# Refining an antibody Fv against a RelE/ParE family toxin

The target was a type II toxin-antitoxin system RelE/ParE family toxin from Chloroflexota.

Target sequence: MAARYQVKLHPDVRSDLAALDKALQRQAAKQLRKLGSHPFAGKPLGHKYGLDLTGYRSLYFGGKRYRIVYRVDEASRTVWVIAIARRVGFEAYRLAARRAEE

Starting Fv, numbered sequentially along each chain: VH: EVQLVESGGGLVKPGGSLRLSCAASGFTFDDYDMHWVRQTPEKRLEWVATIDKYEIEIYFPDSVKGRFTISRDNAKNSLYLQMNSLRAEDTAVYYCARELKGEKRHSYYGLDVWGQGTTVTVSS VL: DIVMTQTPLSLSVTPGQPASISCKSSQRLVNRNGNSLLNWYLQKPGQSPQLLIYYASKRASGVPDRFSGSGSGTDFTLKISRVEAEDVGVYYCMQSFRLTRTFGGGTKVEIK

The two are predicted to dock like this:
């Protein structure tokens, strides 16, 4: 039986989701639920675009037009979702870096 | 009329299982985070489980984690609590509760609608 | 877990007189937006709990203005400016600051 991870959302991710239309919210939610059984499905991040996101991962939805940024804490078996945004410039990465410092 | 109606309570022996249901009506069920809260015979209120509207964030206190599961069927406007490995201290009235949906769609506003409760007694 | 301590355990009030109930938390309940995530509930005899106050001071829909909540940080108060017979019951505070919500032990309000 594959290990199951708890998925937790940064408080601002609820606002990120609410800004999407209902169809995109459902697509995002489906990807987020998948992280419970496949926490490493996203691409690992590092130093990108002047931001240090080492230890975080990125996963796409909405026809790859949107990005979920998250990290995995293996000790607690938790996926911590940090930001959801369009794939425009580095918006999701900027949000994730800011929220990570909070 | 906004309404929550619990069912499925009863008498069960320690180590047994029970499944509670909550039927919702009068509101758009899939827009709301939902909770189970229990009231012990000593009248203490204890939060038991949370499931958000997206079915992503599911939380339990340590006292029931691993023994209870929460689920929802948004098509049937129904919330469920599966209780396994029941113990005497699980004896309580179980309430289904809706979290107030505020201006910003946050889930931190309190429990604005409660059902009438269903009684679970765990006894030898 | 955040421990919520209510005082007094019970109180008897003459109709028309004020009442005050204290709730203290073992940790600060202020989120990053400055909101105190403290709720008050009333459970009338034979009924389910009902929400009175959220965000420490905001009245829920339909709650009379004789009910007011105040406080921040760790110390919170519910006041009833003029107690009426329908206000009899047990009052509970609850924190929703942590994902593990916890309730106070309750304060029973009776009419003399």
């Amino acid at each position: 039986m594959a290990a199951r991870y708890q998925v937790k959302l940064h408080p601002d991710v609820r606002s990120d989701l609410a800004a999407l239309d209902k169809a995109l919210q459902r697509q995002a939610a489906k990807q987020l639920r998948k992280l419970g059984s496949h926490p490493f499905a996203g691409k690992p991040l590092g130093h990108k675009y002047g931001l240090d996101l080492t230890g975080y991962r990125s996963l796409y939805f909405g026809g790859k037009r949107y990005r979920i940024v998250y990290r995995v804490d293996e000790a607690s078996r938790t996926v911590w979702v940090i930001a959801i945004a369009r794939r425009v410039g580095f918006e999701a990465y900027r949000l994730a870096a800011r929220r990570a410092e909070e | 009329e906004v309404q929550l109606v619990e069912s499925g309570g009863g008498l069960v022996k320690p180590g047994g299982s029970l499944r509670l249901s909550c039927a919702a009506s009068g509101f758009t069920f899939d827009d709301y985070d939902m909770h189970w809260v229990r009231q012990t015979p000593e009248k203490r209120l204890e939060w038991v489980a949370t499931i958000d509207k997206y079915e992503i964030e599911i939380y339990f206190p340590d006292s029931v984690k691993g023994r209870f599961t929460i689920s929802r069927d948004n098509a049937k406007n129904s919330l469920y609590l599966q209780m396994n490995s029941l113990r005497a201290e699980d004896t309580a009235v179980y309430y289904c509760a809706r979290e107030l949906k505020g201006e910003k769609r946050h889930s931190y506003y309190g429990l604005d609608v409660w059902g009438q409760g269903t009684t679970v007694t765990v006894s030898s | 877990d955040i421990v919520m301590t209510q005082t007094p355990l019970s109180l008897s009030v003459t109709p028309g007189q004020p009442a005050s109930i204290s709730c203290k938390s073992s940790q600060r309940l202020v989120n990053r937006n400055g909101n105190s995530l403290l709720n008050w509930y009333l459970q009338k005899p034979g009924q389910s709990p009902q929400l009175l106050i959220y965000y420490a001071s905001k009245r829920a829909s339909g709650v009379p203005d004789r009910f007011s909540g105040s406080g921040s940080g760790t110390d919170f108060t519910l006041k009833i400016s003029r107690v009426e017979a329908e206000d009899v019951g047990v009052y509970y505070c609850m924190q929703s600051f942590r994902l593990t919500r916890t309730f106070g032990g309750g304060t029973k309000v009776e009419i003399k």

All structures and binding outcomes here were computed predictions, with no experiment behind them.

## CDR-H2 and its neighbours around target K8 and R14

The first variant carried VH E57->H. The glutamate had rested against target K8 and L9 and hydrogen-bonded to the L9 backbone. For binding, the mutation was predicted to be detrimental, so the starting design remained the incumbent, the best so far. Histidine still touched L9 but bonded to the target V7 backbone instead. Although VH D30 gained a salt bridge to target K22, VH I56 lost target L9 and A29, and VH I58 lost its backbone hydrogen bond to target Q6. The loop probably sat less snugly along the target strand.

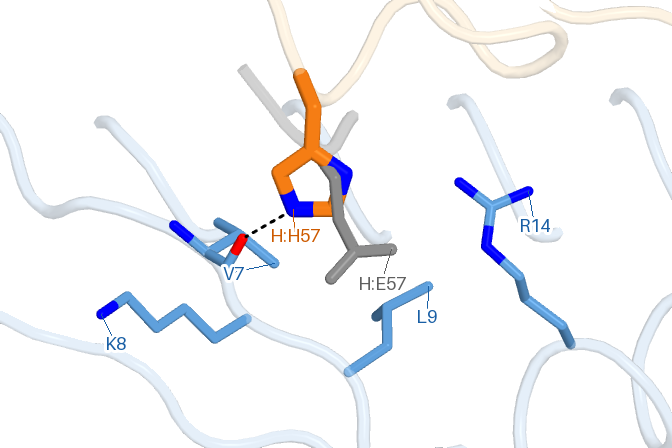
VH E57->H near target V7, K8, L9 and R14, with the old side chain gray, the new one orange and target residues blue. Here and below, any dashes link polar atoms that lie close in one sampled model; the text goes by what most predictions agree on, which may be fewer bonds.

Next came VH S107->H / VL S36->N. The VH serine had grazed target R14, while the VL serine had no lasting contact. Carrying both mutations, the binder was essentially unchanged in predicted binding, and neither was kept. VH H107 lay against R14 and hydrogen-bonded to it, while VL N36 stayed unengaged.

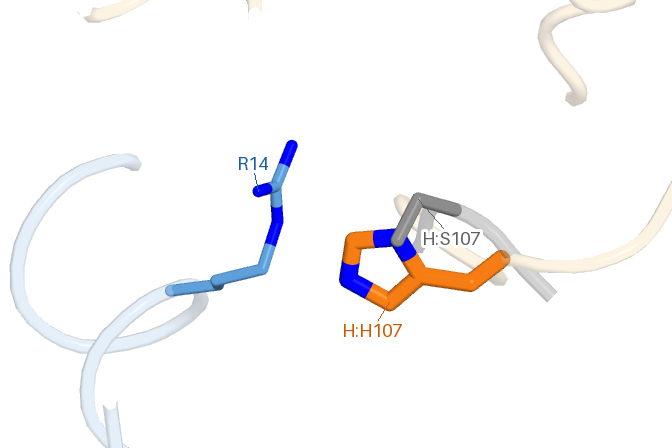
VH S107->H beside target R14.

VH Y59->N / VL R32->Y replaced a tyrosine resting on target K8 and an arginine salt-bridged to target D12. With this pair, the modelled association seemed to deteriorate. VH N59 only brushed target Q6 and K8, and VL Y32 found no stable partner. Either loss, or both, could have been responsible.

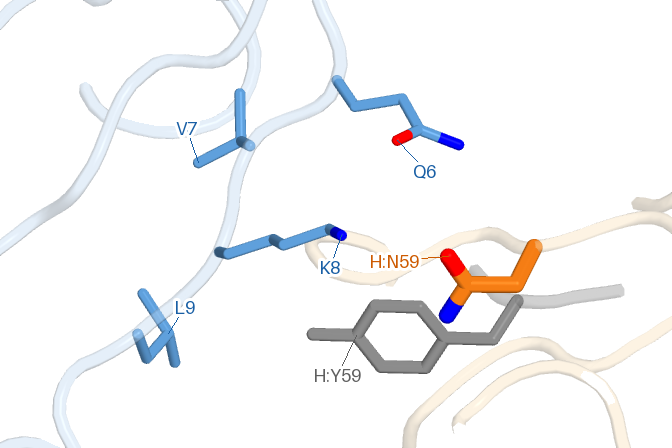
VH Y59->N beside target Q6, V7, K8 and L9.

VH D33->M changed an aspartate that formed a salt bridge with target R14. With methionine swapped in, the Fv ended up a far weaker predicted binder. M33 hardly reached R14, and both the VH D52 bridge to R14 and the VH I58 bond to target Q6 disappeared. The two aspartates probably held the arginine together, so that removing one unsettled the other.

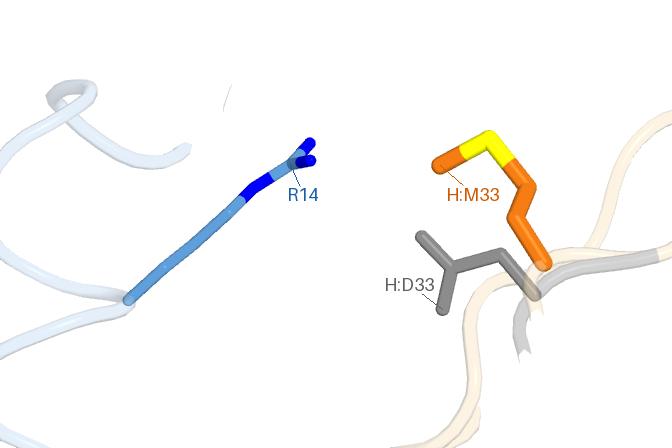
VH D33->M beside target R14.

## The target helices and the interface rim

In VH Y54->V / E55->D, the original tyrosine had contacted target L17, Q25 and A29, with a hydrogen bond to Q25 and a backbone hydrogen bond to target R33. The glutamate had only skimmed R33. For predicted binding, the pair was severely detrimental. No reliable bound arrangement emerged, so new contacts could not be read. Losing the large ring was a plausible cause, though neither mutation was tested alone.

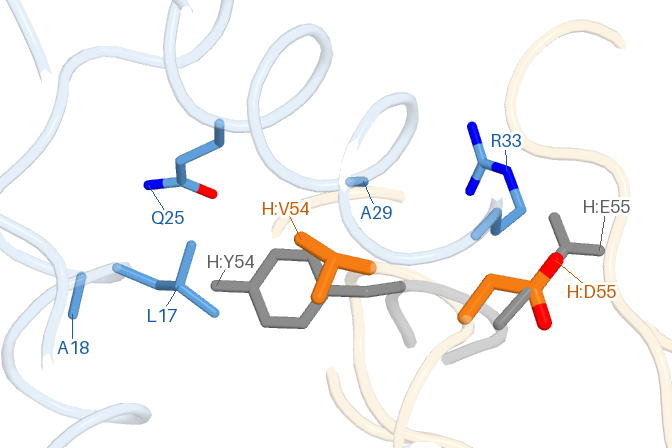
VH Y54->V / E55->D with target L17, A18, Q25, A29 and R33.

VH S107->H was then tried by itself, again replacing the serine at the fringe of target R14. Carrying it, the binder roughly matched the incumbent in computed binding. Histidine again hydrogen-bonded to R14, but the bond may only have repaid the cost of displacing water.

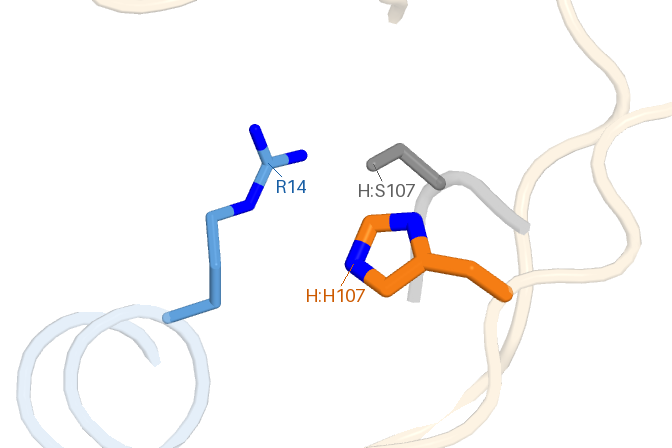
The single mutation VH S107->H beside target R14.

VH E55->Y / VL R32->K altered the glutamate near target R33 and the arginine paired with target D12. With these mutations, the predicted association appeared to weaken. VH Y55 leaned on R33, but VL K32 kept no stable contact despite its positive charge. Conserving charge had not conserved the salt bridge.

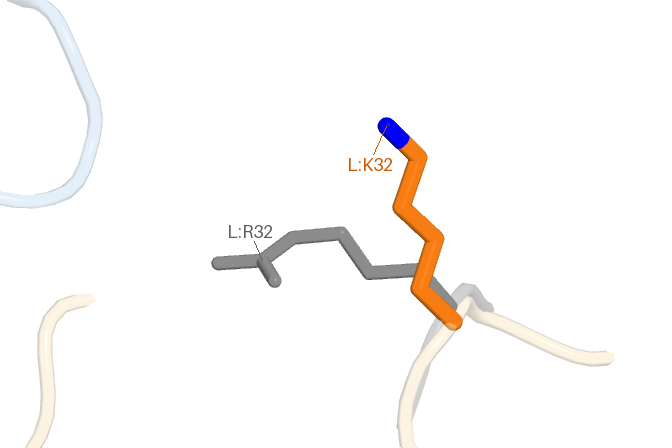
VL R32->K, with the old binder laid onto the new pose and no target residue close enough to draw.

VH Y59->V / Y108->P removed two tyrosines, the first lying against target K8 and the second lacking a regular partner. Once both were swapped, the Fv was expected to bind much like the incumbent. V59 merely grazed target Q6, and P108 remained unengaged. The ring at VH 59 thus looked dispensable, at least in this combination.

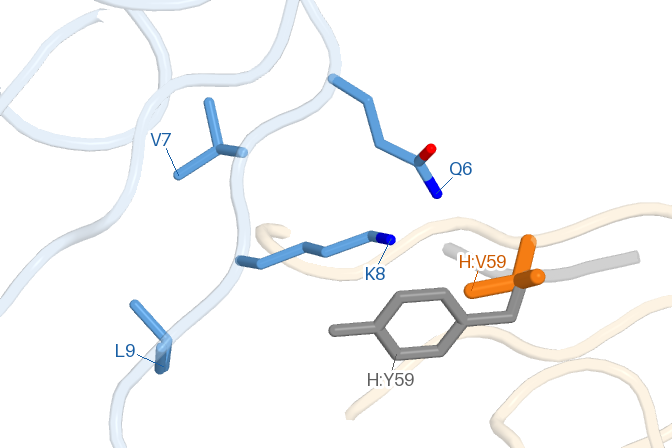
VH Y59->V beside target Q6, V7, K8 and L9.

VH Y108->F took the hydroxyl off the tyrosine that had no sustained target contact. For binding, this was computed to be neutral. Phenylalanine made no lasting contact either, which probably explained the tolerance.

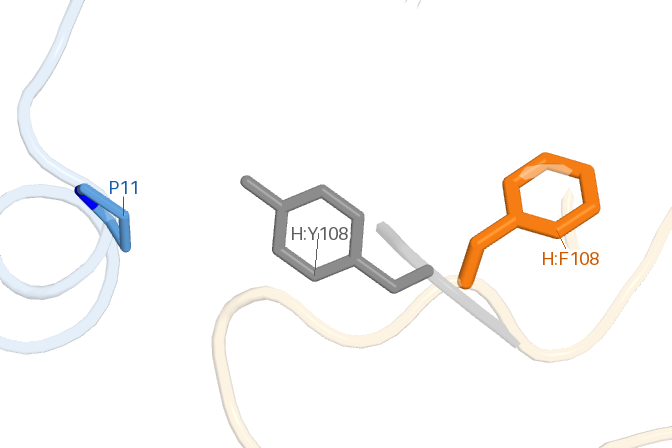
VH Y108->F near target P11.

## Acidic residues facing target R14 and R33

VH D33->L revisited the aspartate bridged to target R14. Carrying leucine, the binder was impaired in predicted binding relative to the incumbent. L33 made only glancing contact with R14. The setback was smaller than with methionine, but both suggested that a hydrophobic side chain could not stand in for the negative charge.

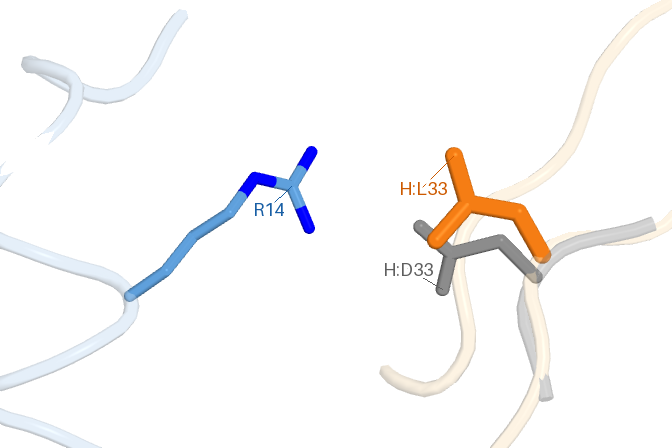
VH D33->L beside target R14.

VH E55->Y, now alone, replaced the glutamate that lightly touched target R33. With it, the modelled association seemed to decline. Tyrosine again settled against R33, so closer contact did not mean a better interface. Glutamate may have supplied a longer-range attraction to the arginine. This mutation could also have accounted for the earlier setback alongside VL R32->K.

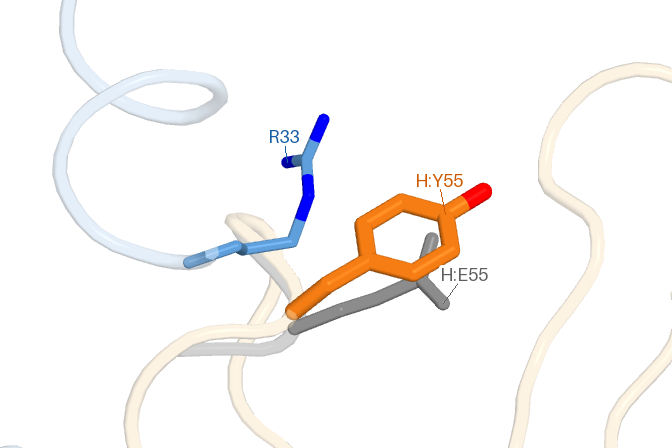
VH E55->Y beside target R33.

## The hydrophobic patch between strand and helices

VH I56->V trimmed one carbon from a side chain nestled among target V7, L9, A29 and L32. With valine swapped in, the Fv ended up a stronger predicted binder and became the incumbent. Valine touched the same residues, so the contacts did not explain the gain. The smaller group may have fitted with less strain.

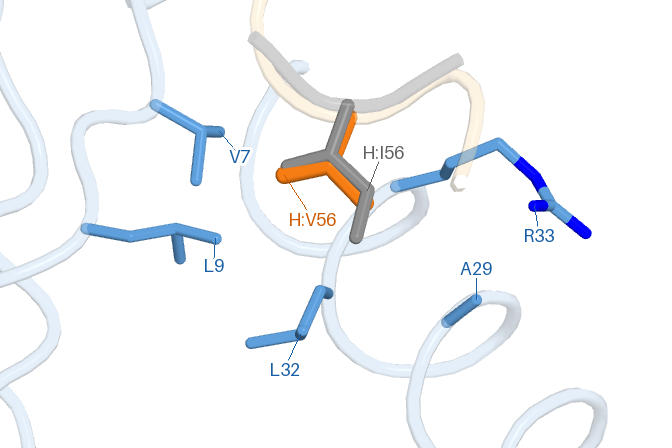
VH I56->V among target V7, L9, A29, L32 and R33.

On that background came VH Y54->W / VL K58->S. In the incumbent, the tyrosine lay against target L17 and A29 and kept its backbone hydrogen bond to R33, while the lysine had no persistent contact. For binding, the pair was predicted to be beneficial, and both mutations were carried forward. VH W54 retained those contacts, reached target L9 and R14, and hydrogen-bonded to Q25. Elsewhere, VH D30 gained a salt bridge to target K22 and VH S107 a hydrogen bond to R14. VL S58 stayed unengaged. The broader ring plausibly covered the patch better, although no variant separated the two mutations.

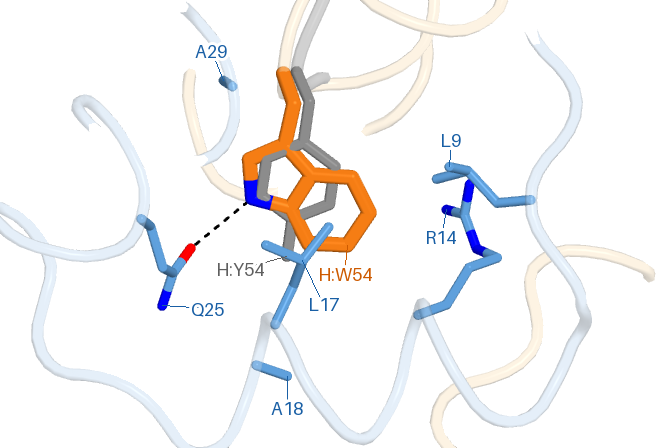
VH Y54->W among target L9, R14, L17, A18, Q25 and A29.

VH V56->T put a hydroxyl in place of a methyl on the valine touching target V7, L9, A29 and L32. Carrying it, the binder was greatly impaired in computed binding, and valine stayed. Threonine kept A29 and L32 but lost V7 and L9, and the new VH D30 and S107 interactions vanished. Since the two side chains are similar in shape, the likely penalty was placing a polar group in nonpolar surroundings.

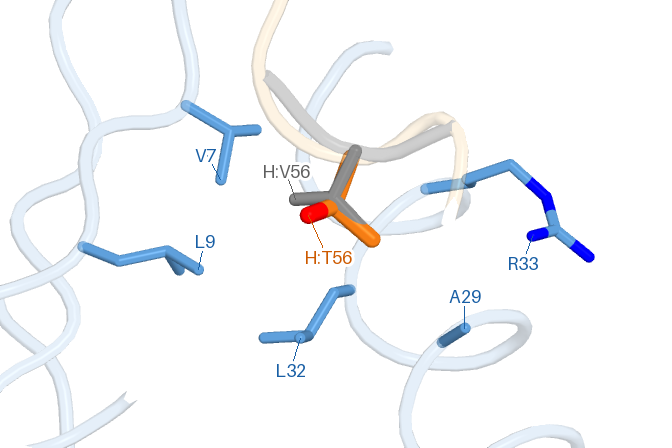
VH V56->T among target V7, L9, A29, L32 and R33.

## CDR-H3 at target S15

VH R105->K exchanged an arginine resting on target S15 for another long, basic residue. With lysine, the predicted association seemed to hold, and the incumbent was retained. K105 also lay against S15, suggesting that either side chain could supply this contact.

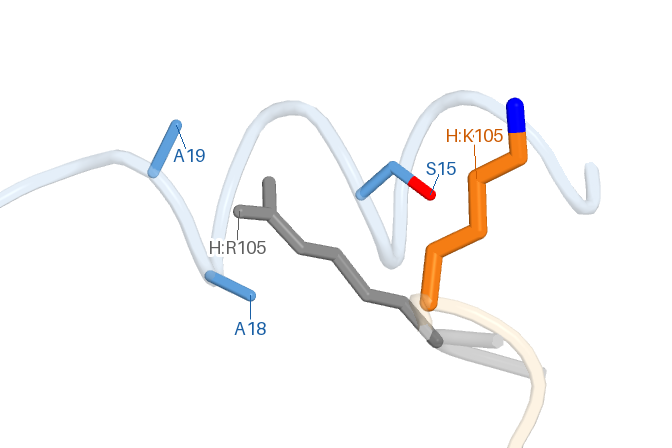
VH R105->K near target S15, A18 and A19.

## The whole interface

The best design carried VH Y54->W / VH I56->V / VL K58->S. It was predicted to bind far better than the starting Fv, with a confidently modelled interface.

Final sequence: VH: EVQLVESGGGLVKPGGSLRLSCAASGFTFDDYDMHWVRQTPEKRLEWVATIDKWEVEIYFPDSVKGRFTISRDNAKNSLYLQMNSLRAEDTAVYYCARELKGEKRHSYYGLDVWGQGTTVTVSS VL: DIVMTQTPLSLSVTPGQPASISCKSSQRLVNRNGNSLLNWYLQKPGQSPQLLIYYASSRASGVPDRFSGSGSGTDFTLKISRVEAEDVGVYYCMQSFRLTRTFGGGTKVEIK

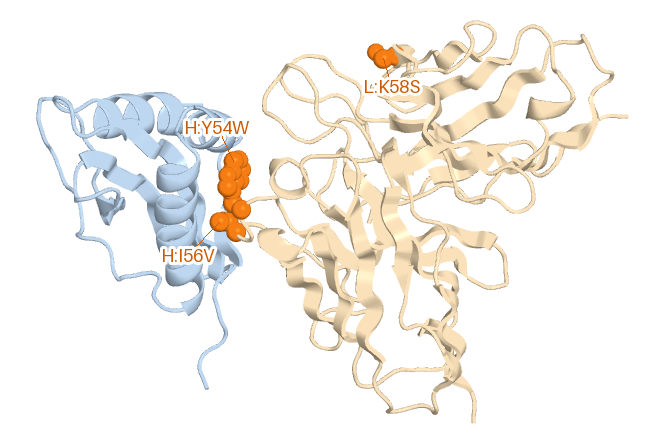
The final complex, with the target pale blue, the binder pale orange and side chains differing from the start as orange spheres.

The predictions favored an interface centred on CDR-H2. They preferred a large aromatic at VH 54, against target L9, R14, L17 and A29, though this position was only changed in paired mutations. At VH 56, facing target V7, L9, A29 and L32, they preferred a small nonpolar side chain. VH E57 and the backbone hydrogen bond from VH I58 secured the target strand.

Around that core, they favored acidic residues opposite the target's basic ones: VH D33 and D52 at R14, VH D30 and D31 at K22, and VH E55 near R33. The mutations tried at VH 105, 107 and 108 made little difference. The changes to avoid were hydrophobic residues at VH 33, a polar group at VH 56, histidine at VH 57, tyrosine at VH 55 and probably a small side chain at VH 54.